# Side-chain swaps in a nanobody against a DJ-1/PfpI domain-containing protein

The target was a DJ-1/PfpI domain-containing protein from Eubacteriales.

Target sequence: MGESDAVRKAILAMNDAGKIVAAVCAAPGVLGKYGLLEGKTACSFPQHEKNLIGATVVREPVVVDGNIVTSRGLGTTMDFGLKLLELLEGKEKSDEIAHKTVYREKN

Starting nanobody (VHH), numbered sequentially along the chain: QVQLVETGGGLVQTGGSLRLSCKASGRTGSILITGWFRQAPGKERDFVAKILWSDGTATYADSVKGRFTISRDNASNMVYLLMNNLKPEDTAVYYCAALWAFPLGDGKSVRGLYWGQGTQVTVSS

Predicted structure:
Amino acid sequence: MGESDAVRKAILAMNDAGKIVAAVCAAPGVLGKYGLLEGKTACSFPQHEKNLIGATVVREPVVVDGNIVTSRGLGTTMDFGLKLLELLEGKEKSDEIAHKTVYREKN
Amino acid sequence: QVQLVETGGGLVQTGGSLRLSCKASGRTGSILITGWFRQAPGKERDFVAKILWSDGTATYADSVKGRFTISRDNASNMVYLLMNNLKPEDTAVYYCAALWAFPLGDGKSVRGLYWGQGTQVTVSS
Repeated sequence: MGESDAVRKAILAMNDAGKIVAAVCAAPGVLGKYGLLEGKTACSFPQHEKNLIGATVVREPVVVDGNIVTSRGLGTTMDFGLKLLELLEGKEKSDEIAHKTVYREKN
Repeated sequence: QVQLVETGGGLVQTGGSLRLSCKASGRTGSILITGWFRQAPGKERDFVAKILWSDGTATYADSVKGRFTISRDNASNMVYLLMNNLKPEDTAVYYCAALWAFPLGDGKSVRGLYWGQGTQVTVSS
């Protein structure tokens, strides 16, 4: 519980500073409960969508709204990783990795 | 709570060497990846090198392969960039960056991207 409260405070501080806050599956619901999703678009694992308090739920593989990045679950993990890679290293590098892993390519 | 501080920048002649250091501090969570990026005047920020915290696997931009080495010290949360055979085109502000994970229990985590304030590297001809 003490570590849980310390983690909560760290996440709130990160958000207050405008830093990228990213979560996938059930974790976006925790962001919602912490008040970070008010007025934003977001996504999560379907059964946790009710926890996206104050958000407009968008059922896309990855949703970026300001500093908040959310994704849905195991089936969208590659989308989530590629988006984080893009935010860290740029779109060209993310696209290179997507191509090398044949992500969503038909050829 | 999480803070990244770069040191080791400075002025050096072509062919010279510098070692940049990045101290990552935070009482909660853990580092997943640390990397170095650079931004020359009038240019976009470019990837230089990154290292996976779990096993030390390093990746480099083509422009620095063979000249730069990234390394880490798990015990101190330090990451280093050893830059050898420096060229004028290496002149830039160098930024340390980290992907940090904050565990929430039950397999859940929240991730954040953190950037340092940067350290100037100037390579003179």

All structures and outcomes below were model predictions, and none was checked by experiment.

## Step 1: Leu99Trp

Each step modified the reference, the best design so far, which was initially the starting nanobody. Binder Leu99, in CDR3, had no stable contact with the target. Leu99Trp was predicted to loosen the binder's grip greatly, and the swap was dropped. The variant could not be placed reliably on the target, leaving the cause unclear.

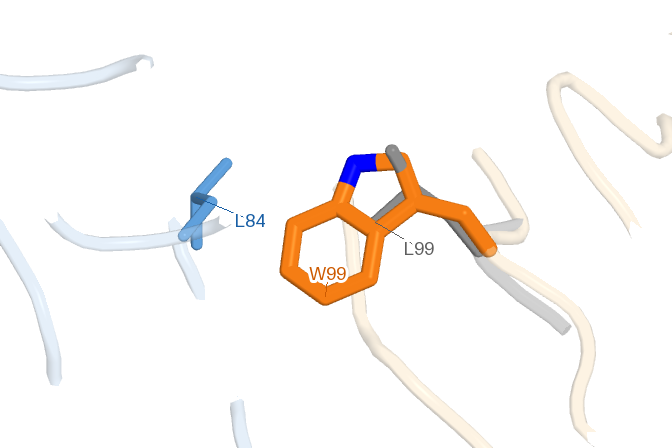
Leu99Trp overlaid on the reference pose near target Leu84, with the old side chain gray, the new one orange and the target blue. Only one of the repeated predictions is pictured each time, with dashes for its possible hydrogen bonds; some don't hold up in repeat predictions, and the text doesn't count them.

## Step 2: Pro103Phe

Binder Pro103, in CDR3, only grazed target Val7. Following Pro103Phe, the complex showed severely impaired predicted binding, and the swap was discarded. No dependable pose emerged. Proline restricts the backbone, so its replacement may have disturbed the starting loop's shape.

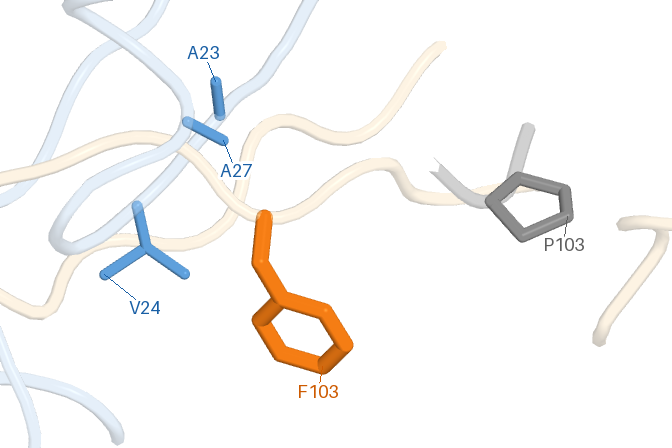
Pro103Phe overlaid on the reference pose near target Ala23, Val24 and Ala27.

## Step 3: Phe102Pro

Binder Phe102, in CDR3, lay against Ala10, Ile11 and Met14 on a target helix. In the model, Phe102Pro seemed to hurt badly, and phenylalanine stayed. The binding geometry became uncertain, plausibly because proline could not cover this nonpolar patch and also constrained the loop.

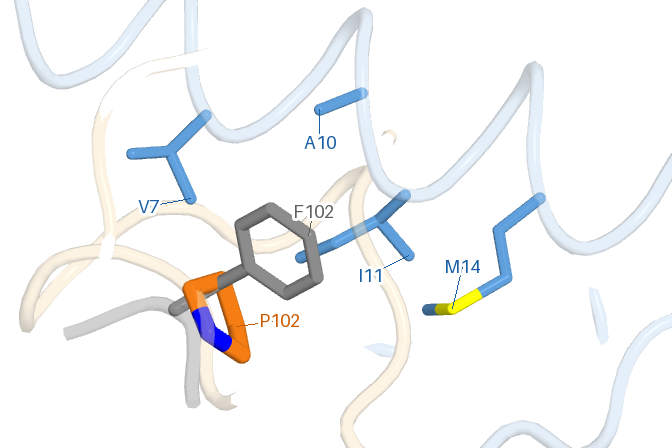
Phe102Pro overlaid on the reference pose near target Val7, Ala10, Ile11 and Met14.

## Step 4: Thr28Asp + Lys108Pro

Binder Thr28, in CDR1, touched target Val7, and Lys108, in CDR3, touched target Ala26. When Thr28Asp + Lys108Pro was introduced, predicted binding declined sharply, and neither swap was kept. No credible pose was found. Either a charge beside a nonpolar residue or a stiffened loop could have been responsible.

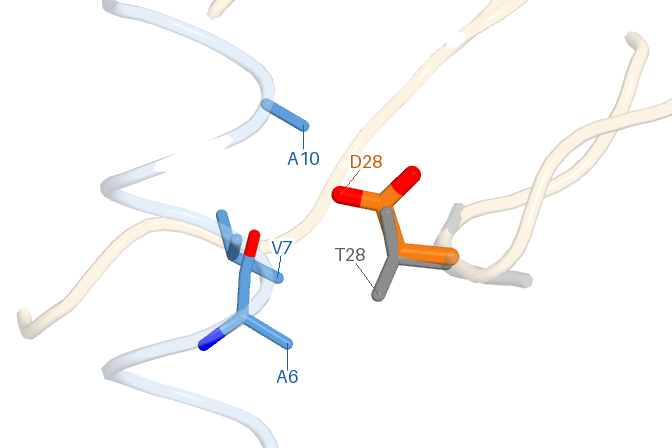
Thr28Asp overlaid on the reference pose near target Ala6, Val7 and Ala10.

## Step 5: Ser109Leu + Tyr114Ser

In the binder's CDR3, Ser109 brushed target Ala22, Ala23 and Ala27, while Tyr114 rested against target Met14 and Lys19. The prediction for Ser109Leu + Tyr114Ser was that binding was far down, so both were dropped. The variant had no well-defined placement, and the effects of the two swaps could not be separated.

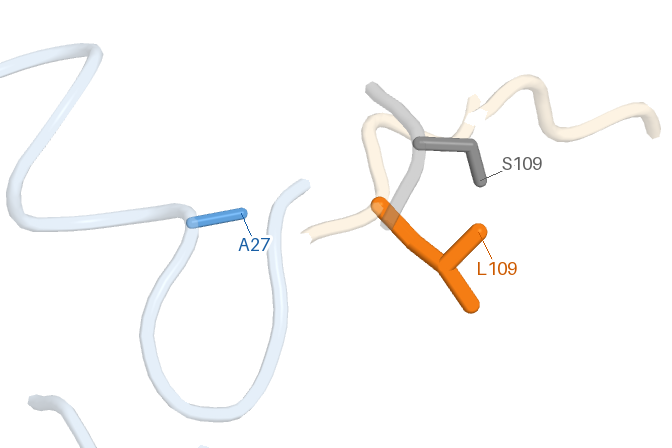
Ser109Leu beside target Ala27.

## Step 6: Leu99Trp + Arg111Tyr

Binder Leu99 lacked a lasting contact, while Arg111, also in CDR3, lay against target Ala22 and formed a backbone-to-backbone hydrogen bond with it. In terms of predicted binding, Leu99Trp + Arg111Tyr was a large improvement, and this design became the reference.

Trp99 nestled among target Ile20, Leu84, Leu87 and Leu88 and donated a hydrogen bond to the Leu84 backbone. Tyr111 kept the Ala22 interactions and reached target Phe80. The two rings probably buried a hydrophobic surface that suited arginine's charge poorly. Since Leu99Trp alone had scored poorly, the tryptophan apparently needed the tyrosine.

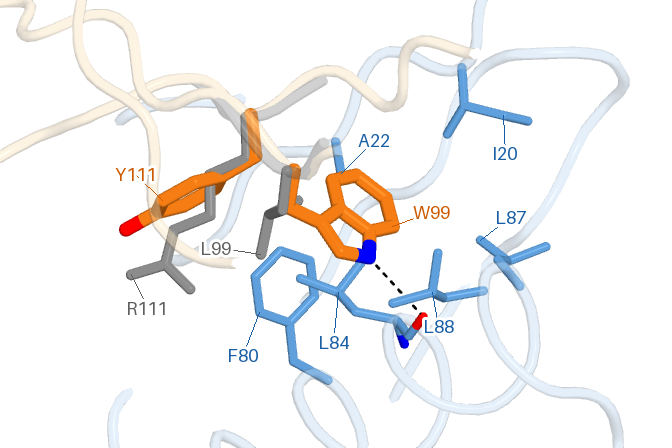
Leu99Trp + Arg111Tyr with target Ile20, Ala22, Phe80, Leu84, Leu87 and Leu88.

## Step 7: Leu113Trp

Binder Leu113, in CDR3, formed a backbone-to-backbone hydrogen bond with target Ile20 and touched target Leu87 and Leu88. Leu113Trp was predicted to loosen the grip substantially and was not retained. No trustworthy pose remained. A second tryptophan may have crowded the patch that binder Trp99 already occupied.

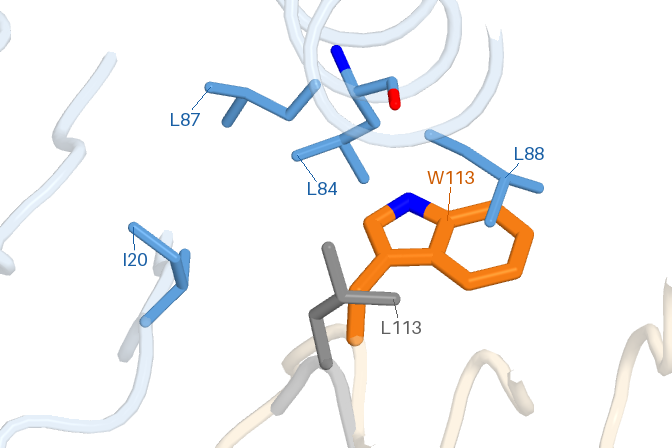
Leu113Trp overlaid on the reference pose near target Ile20, Leu84, Leu87 and Leu88.

## Step 8: Lys108Met

Binder Lys108 leaned against target Ala26. Following Lys108Met, the complex showed improved predicted binding, and the variant became the reference. Met108 touched the same alanine, so the contacts did not explain the gain. An uncharged chain of similar length may simply have suited this nonpolar spot better.

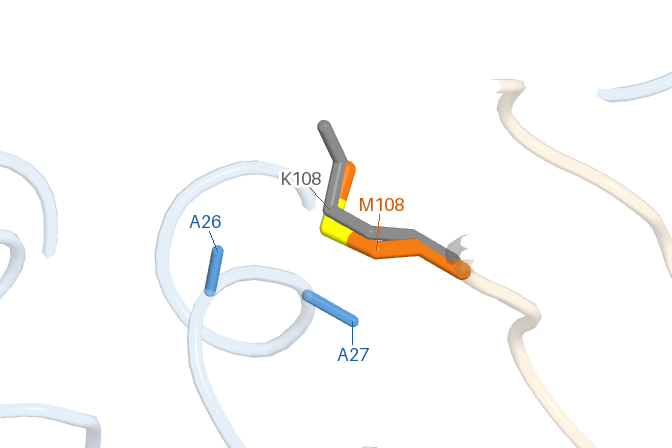
Lys108Met beside target Ala26 and Ala27.

## Step 9: Thr28Ser + Pro103Tyr + Ser109Pro + Tyr114Ala

Binder Thr28 touched target Ala6 and Val7, and Tyr114 touched target Met14 and Lys19. Binder Pro103 skimmed target Glu3 and Val7, and Ser109 skimmed target Ala27. Together, the four swaps seemed to help predicted binding, and all were carried forward.

Ser28 stayed against Val7 and hydrogen-bonded to the Ala6 backbone, while Tyr103 and Pro109 remained peripheral. Ala114 kept only the Lys19 contact, but binder framework residue Val2 now met Met14 and made a backbone hydrogen bond with Lys19. Binder Phe102 gained contact with target Ile11, and Trp99 lost contact with target Ala22. Removing the ring at 114 may have made room for Val2, although no single swap could be credited.

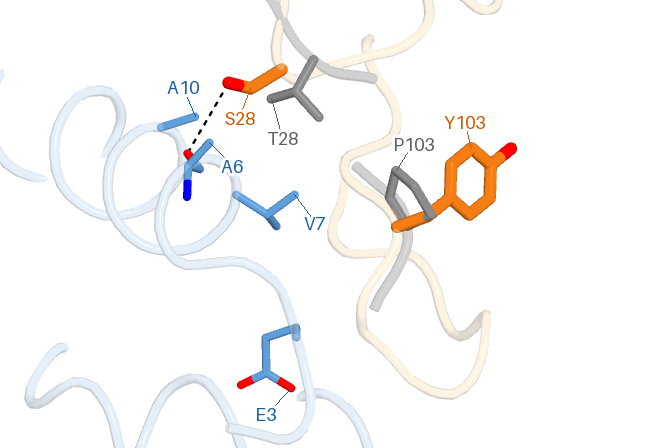
Thr28Ser + Pro103Tyr with target Glu3, Ala6, Val7 and Ala10.

## Step 10: Leu104Ile + Leu113Phe

In the binder's CDR3, Leu104 contacted target Glu3, Ala27 and Val30, while Leu113 contacted target Ile20 and Leu87. When Leu104Ile + Leu113Phe entered the reference, predicted binding fell steeply, and both were rejected.

Ile104 kept Val30 but otherwise moved to target Val7, Ile11 and Tyr34. Phe113 held on to Ile20 but traded Leu87 for Leu88. Binder Trp99 lost Leu87 and its hydrogen bond to target Leu84, and Val2 lost its bond to target Lys19. Both swaps were hydrophobic, which suggested that shape was the problem.

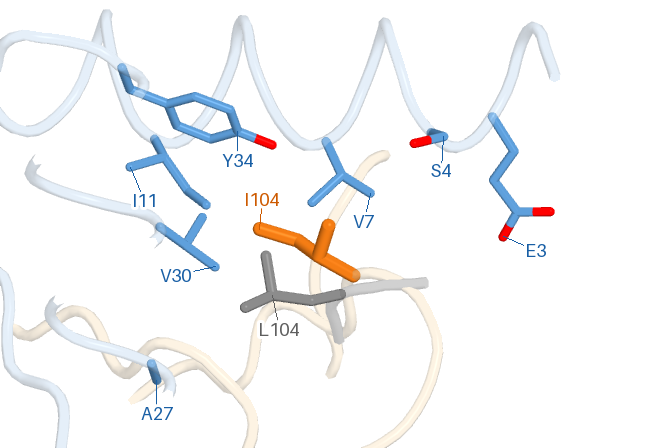
Leu104Ile with target Glu3, Val7, Ile11, Ala27, Val30 and Tyr34.

## Step 11: Tyr111Arg

Binder Tyr111 made its backbone hydrogen bond with target Ala22 and covered Ala22, Phe80 and Leu84. For Tyr111Arg, predicted binding was far down, and tyrosine stayed. The pose shifted, Arg111 made no persistent contact, and binder Leu104 left target Ala27. This single reversal showed that the tyrosine mattered in the model, probably because its ring matched the hydrophobic surface.

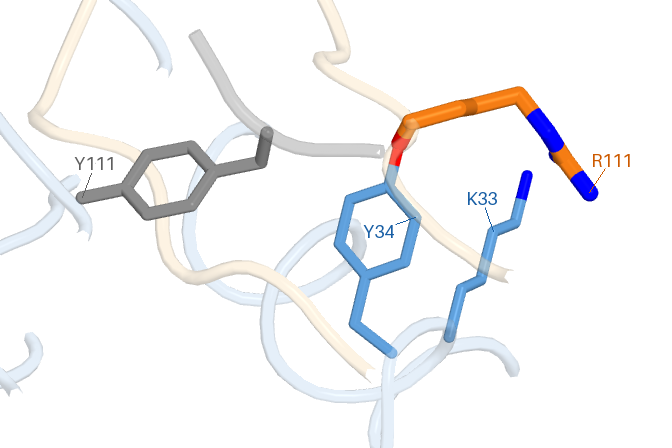
Tyr111Arg near target Lys33 and Tyr34, with the old binder overlaid on the new pose.

## Step 12: Gly105Thr

Binder Gly105, in CDR3, lay at the fringe of target Gly2 and Glu3. In predicted binding, Gly105Thr was neither a clear gain nor a clear loss, and the reference stood. Thr105 merely brushed target Ser4, consistent with a position at the rim of the interface.

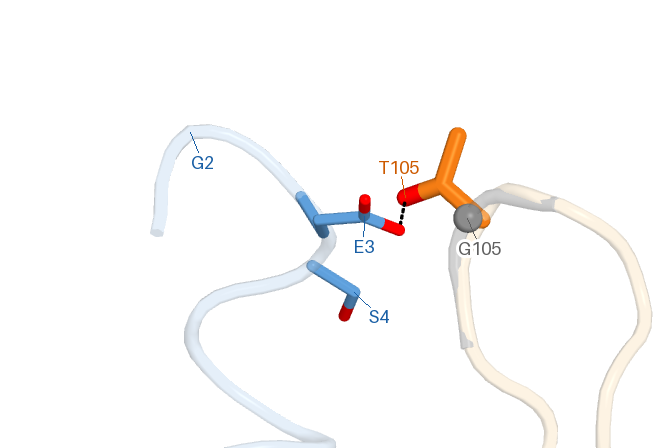
Gly105Thr near target Gly2, Glu3 and Ser4.

## Step 13: Ser28Phe + Gly105Arg

Binder Ser28 hydrogen-bonded to the backbone of target Ala6 and touched Val7, while Gly105 skirted target Gly2 and Glu3. Ser28Phe + Gly105Arg left the predicted grip about as it was and was not adopted. Phe28 rested on Ala6 without the hydrogen bond, and Arg105 grazed target Met1. The bond thus appeared dispensable, or was offset by the new contacts.

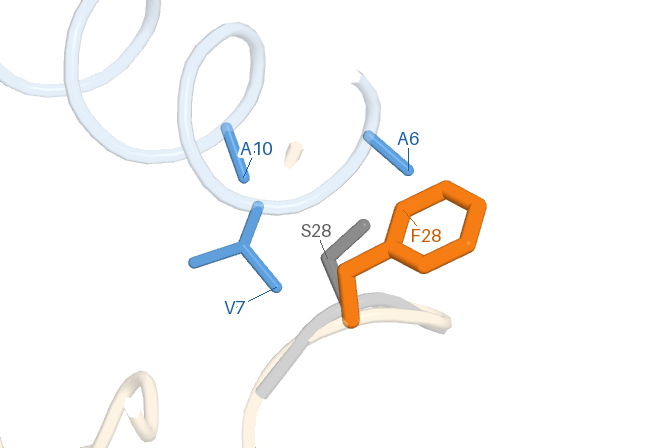
Ser28Phe beside target Ala6, Val7 and Ala10.

## Step 14: Ser28Arg + Trp99His + Tyr111Leu + Leu113Phe

Binder Ser28 sat at target Ala6 and Val7, while Trp99, Tyr111 and Leu113 together covered target Ile20, Ala22, Phe80, Leu84, Leu87 and Leu88. Following the four swaps, predicted binding was heavily impaired, and none was kept.

Arg28 scarcely reached Ala6, and His99 had no stable contact. Leu111 lost Leu84, and Phe113 exchanged Leu87 for Leu84 and Leu88, though both backbone bonds survived. Binder framework residues Phe37 and Phe47 lost target Leu88 and Glu89, respectively. New contacts with target Val7 and Met14 did not compensate. The smaller, more polar histidine was a plausible contributor, but its effect was not isolated.

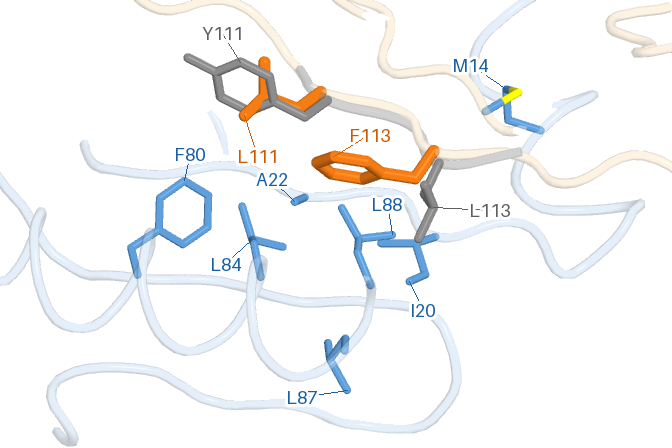
Tyr111Leu + Leu113Phe with target Ile20, Ala22, Phe80, Leu84, Leu87 and Leu88.

## Step 15: Phe102Pro + Leu104Ile + Met108Ile + Val110Phe

In the binder's CDR3, Phe102 covered target Ala10, Ile11 and Met14, and Leu104 met target Glu3, Ala27 and Val30. Met108 lightly touched target Val24 through Ala27, and Val110 contacted target Ile11 and Leu31. The combined change seemed to hurt predicted binding severely and was discarded. No reliable pose was obtained. Phe102Pro had been damaging alone in step 3, so little could be inferred about the other swaps.

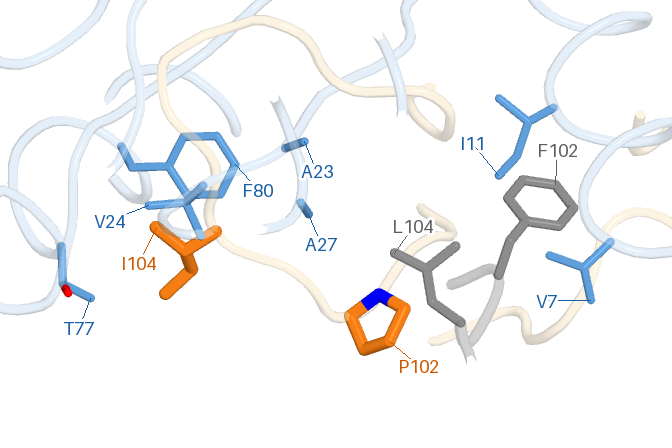
Phe102Pro + Leu104Ile overlaid on the reference pose near target Val7, Ile11, Ala27 and Phe80.

## Step 16: Tyr111Trp

Binder Tyr111 spanned target Ala22, Phe80 and Leu84. When Tyr111Trp was introduced, predicted binding declined markedly, and the reference stood.

Trp111 kept the Ala22 bond and Phe80 but exchanged Leu84 for target Val24. Binder Trp115 gained target Ile20 and Leu87, whereas Phe47 and Lys50 lost their packing against target Glu89, and Val2 lost its bond to target Lys19. The larger ring probably nudged the binder out of position, so aromatic character alone was not enough.

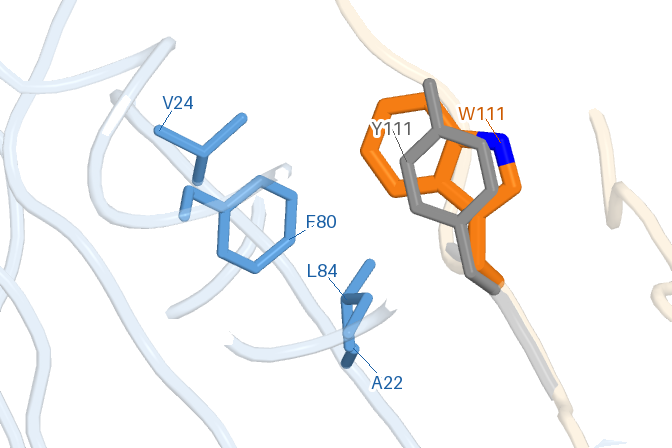
Tyr111Trp with target Ala22, Val24, Phe80 and Leu84.

## Step 17: Tyr103Phe + Leu113Thr

Binder Tyr103 made marginal contact with target Val7, and Leu113 lay against target Ile20 and Leu87. Predicted binding for Tyr103Phe + Leu113Thr was far down, and both were dropped.

Phe103 remained marginal, while Thr113 kept Ile20 and its backbone bond but fell short of Leu87. Binder Trp99 lost Leu87 and its bond to target Leu84, and Tyr111 no longer packed against target Ala22. This pointed to the shorter, polar threonine, though it was not tested alone.

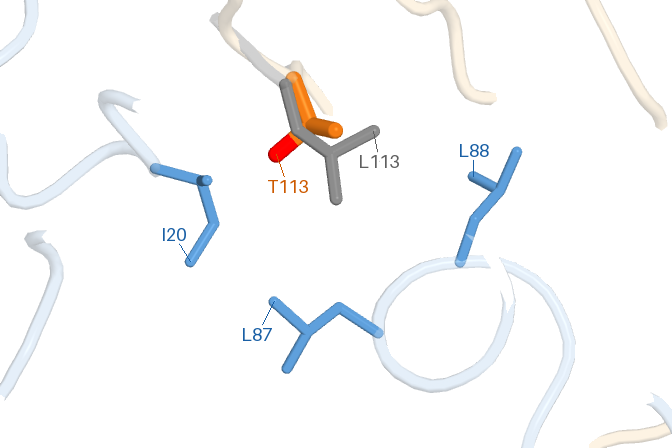
Leu113Thr with target Ile20, Leu87 and Leu88.

## Step 18: Tyr111Ile

Binder Tyr111 reached from target Ala22 to Phe80 and Leu84. In predicted binding, Tyr111Ile was a large move backward and was rejected. Ile111 retained only the Ala22 interactions. Binder Trp99 again lost target Leu87 and its Leu84 bond, and Leu104 moved from target Ala27 to Val7. Isoleucine was apparently too short to fill the site and support its neighbors.

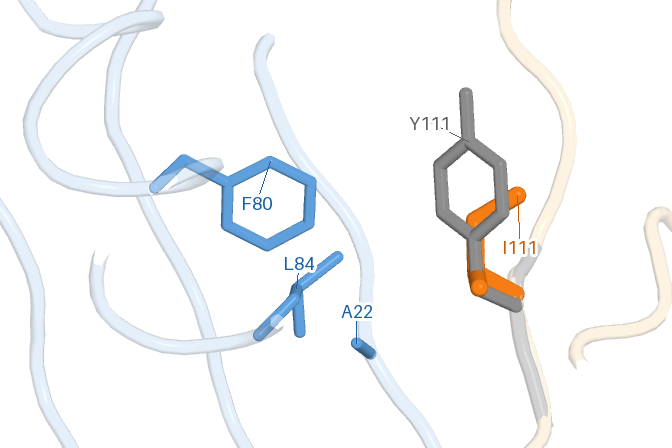
Tyr111Ile with target Ala22, Phe80 and Leu84.

## Step 19: Tyr111Ser

Binder Tyr111 combined its backbone bond to target Ala22 with ring contacts at Phe80 and Leu84. Tyr111Ser was predicted to loosen the grip greatly and was not kept. The model found no convincing pose. Serine offered a hydroxyl but no ring, and presumably left the hydrophobic site empty.

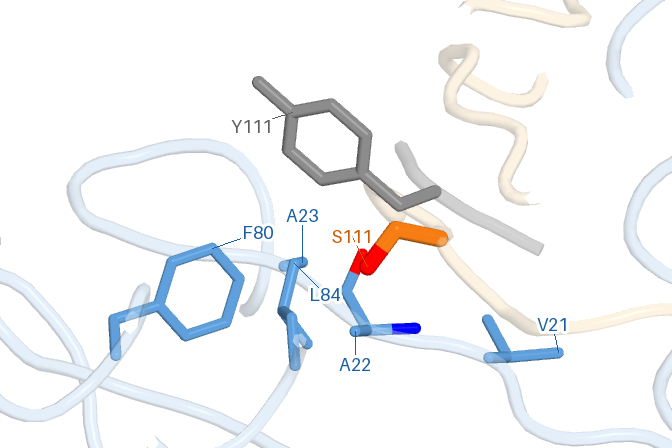
Tyr111Ser overlaid on the reference pose near target Ala22, Phe80 and Leu84.

## The resulting design

The best design was the one from step 9, carrying Thr28Ser + Leu99Trp + Pro103Tyr + Lys108Met + Ser109Pro + Tyr111Tyr's parent swap, Arg111Tyr, + Tyr114Ala. It was predicted to bind far better than the starting nanobody, and its interface was modelled with confidence.

Final sequence: QVQLVETGGGLVQTGGSLRLSCKASGRSGSILITGWFRQAPGKERDFVAKILWSDGTATYADSVKGRFTISRDNASNMVYLLMNNLKPEDTAVYYCAAWWAFYLGDGMPVYGLAWGQGTQVTVSS

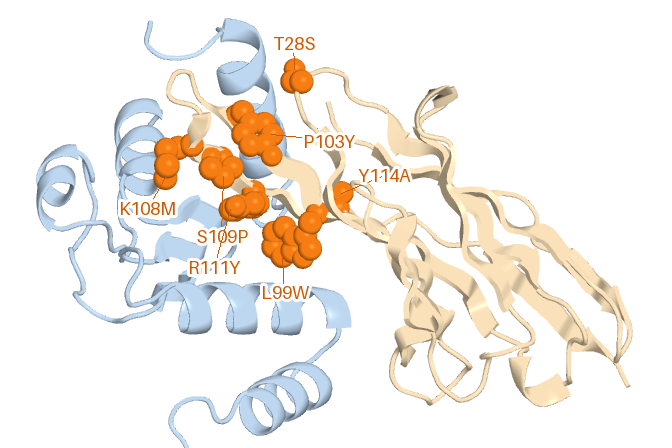
The whole final complex, with the target pale blue, the binder pale orange and side chains that differ from the start shown as orange spheres.

## What the target favored

The predictions favored a closely fitted hydrophobic CDR3, with the backbones of binder residues 111 and 113 hydrogen-bonded to target Ala22 and Ile20. Binder Trp99 and Tyr111 worked as a pair, together covering target Ile20, Phe80, Leu84, Leu87 and Leu88. At 111, tyrosine was preferred to larger, smaller and charged replacements. At 113, a medium-sized leucine was favored, although only tryptophan was tested there alone.

Binder Phe102, Leu104 and Val110 supplied nonpolar cover for target Ala10, Ile11, Met14, Ala27, Val30 and Leu31, and methionine was preferred to lysine at 108. Outside CDR3, binder Phe37, Phe47 and Trp115 lay against target Leu88 and Glu89, and Lys50 in CDR2 formed a salt bridge with Glu89. Binder positions 28 and 105 appeared more tolerant.

The predictions argued against proline at 102, tryptophan at 113, and tryptophan at 99 while arginine occupied 111. Added hydrophobic bulk was favored only where it fitted alongside the existing contacts.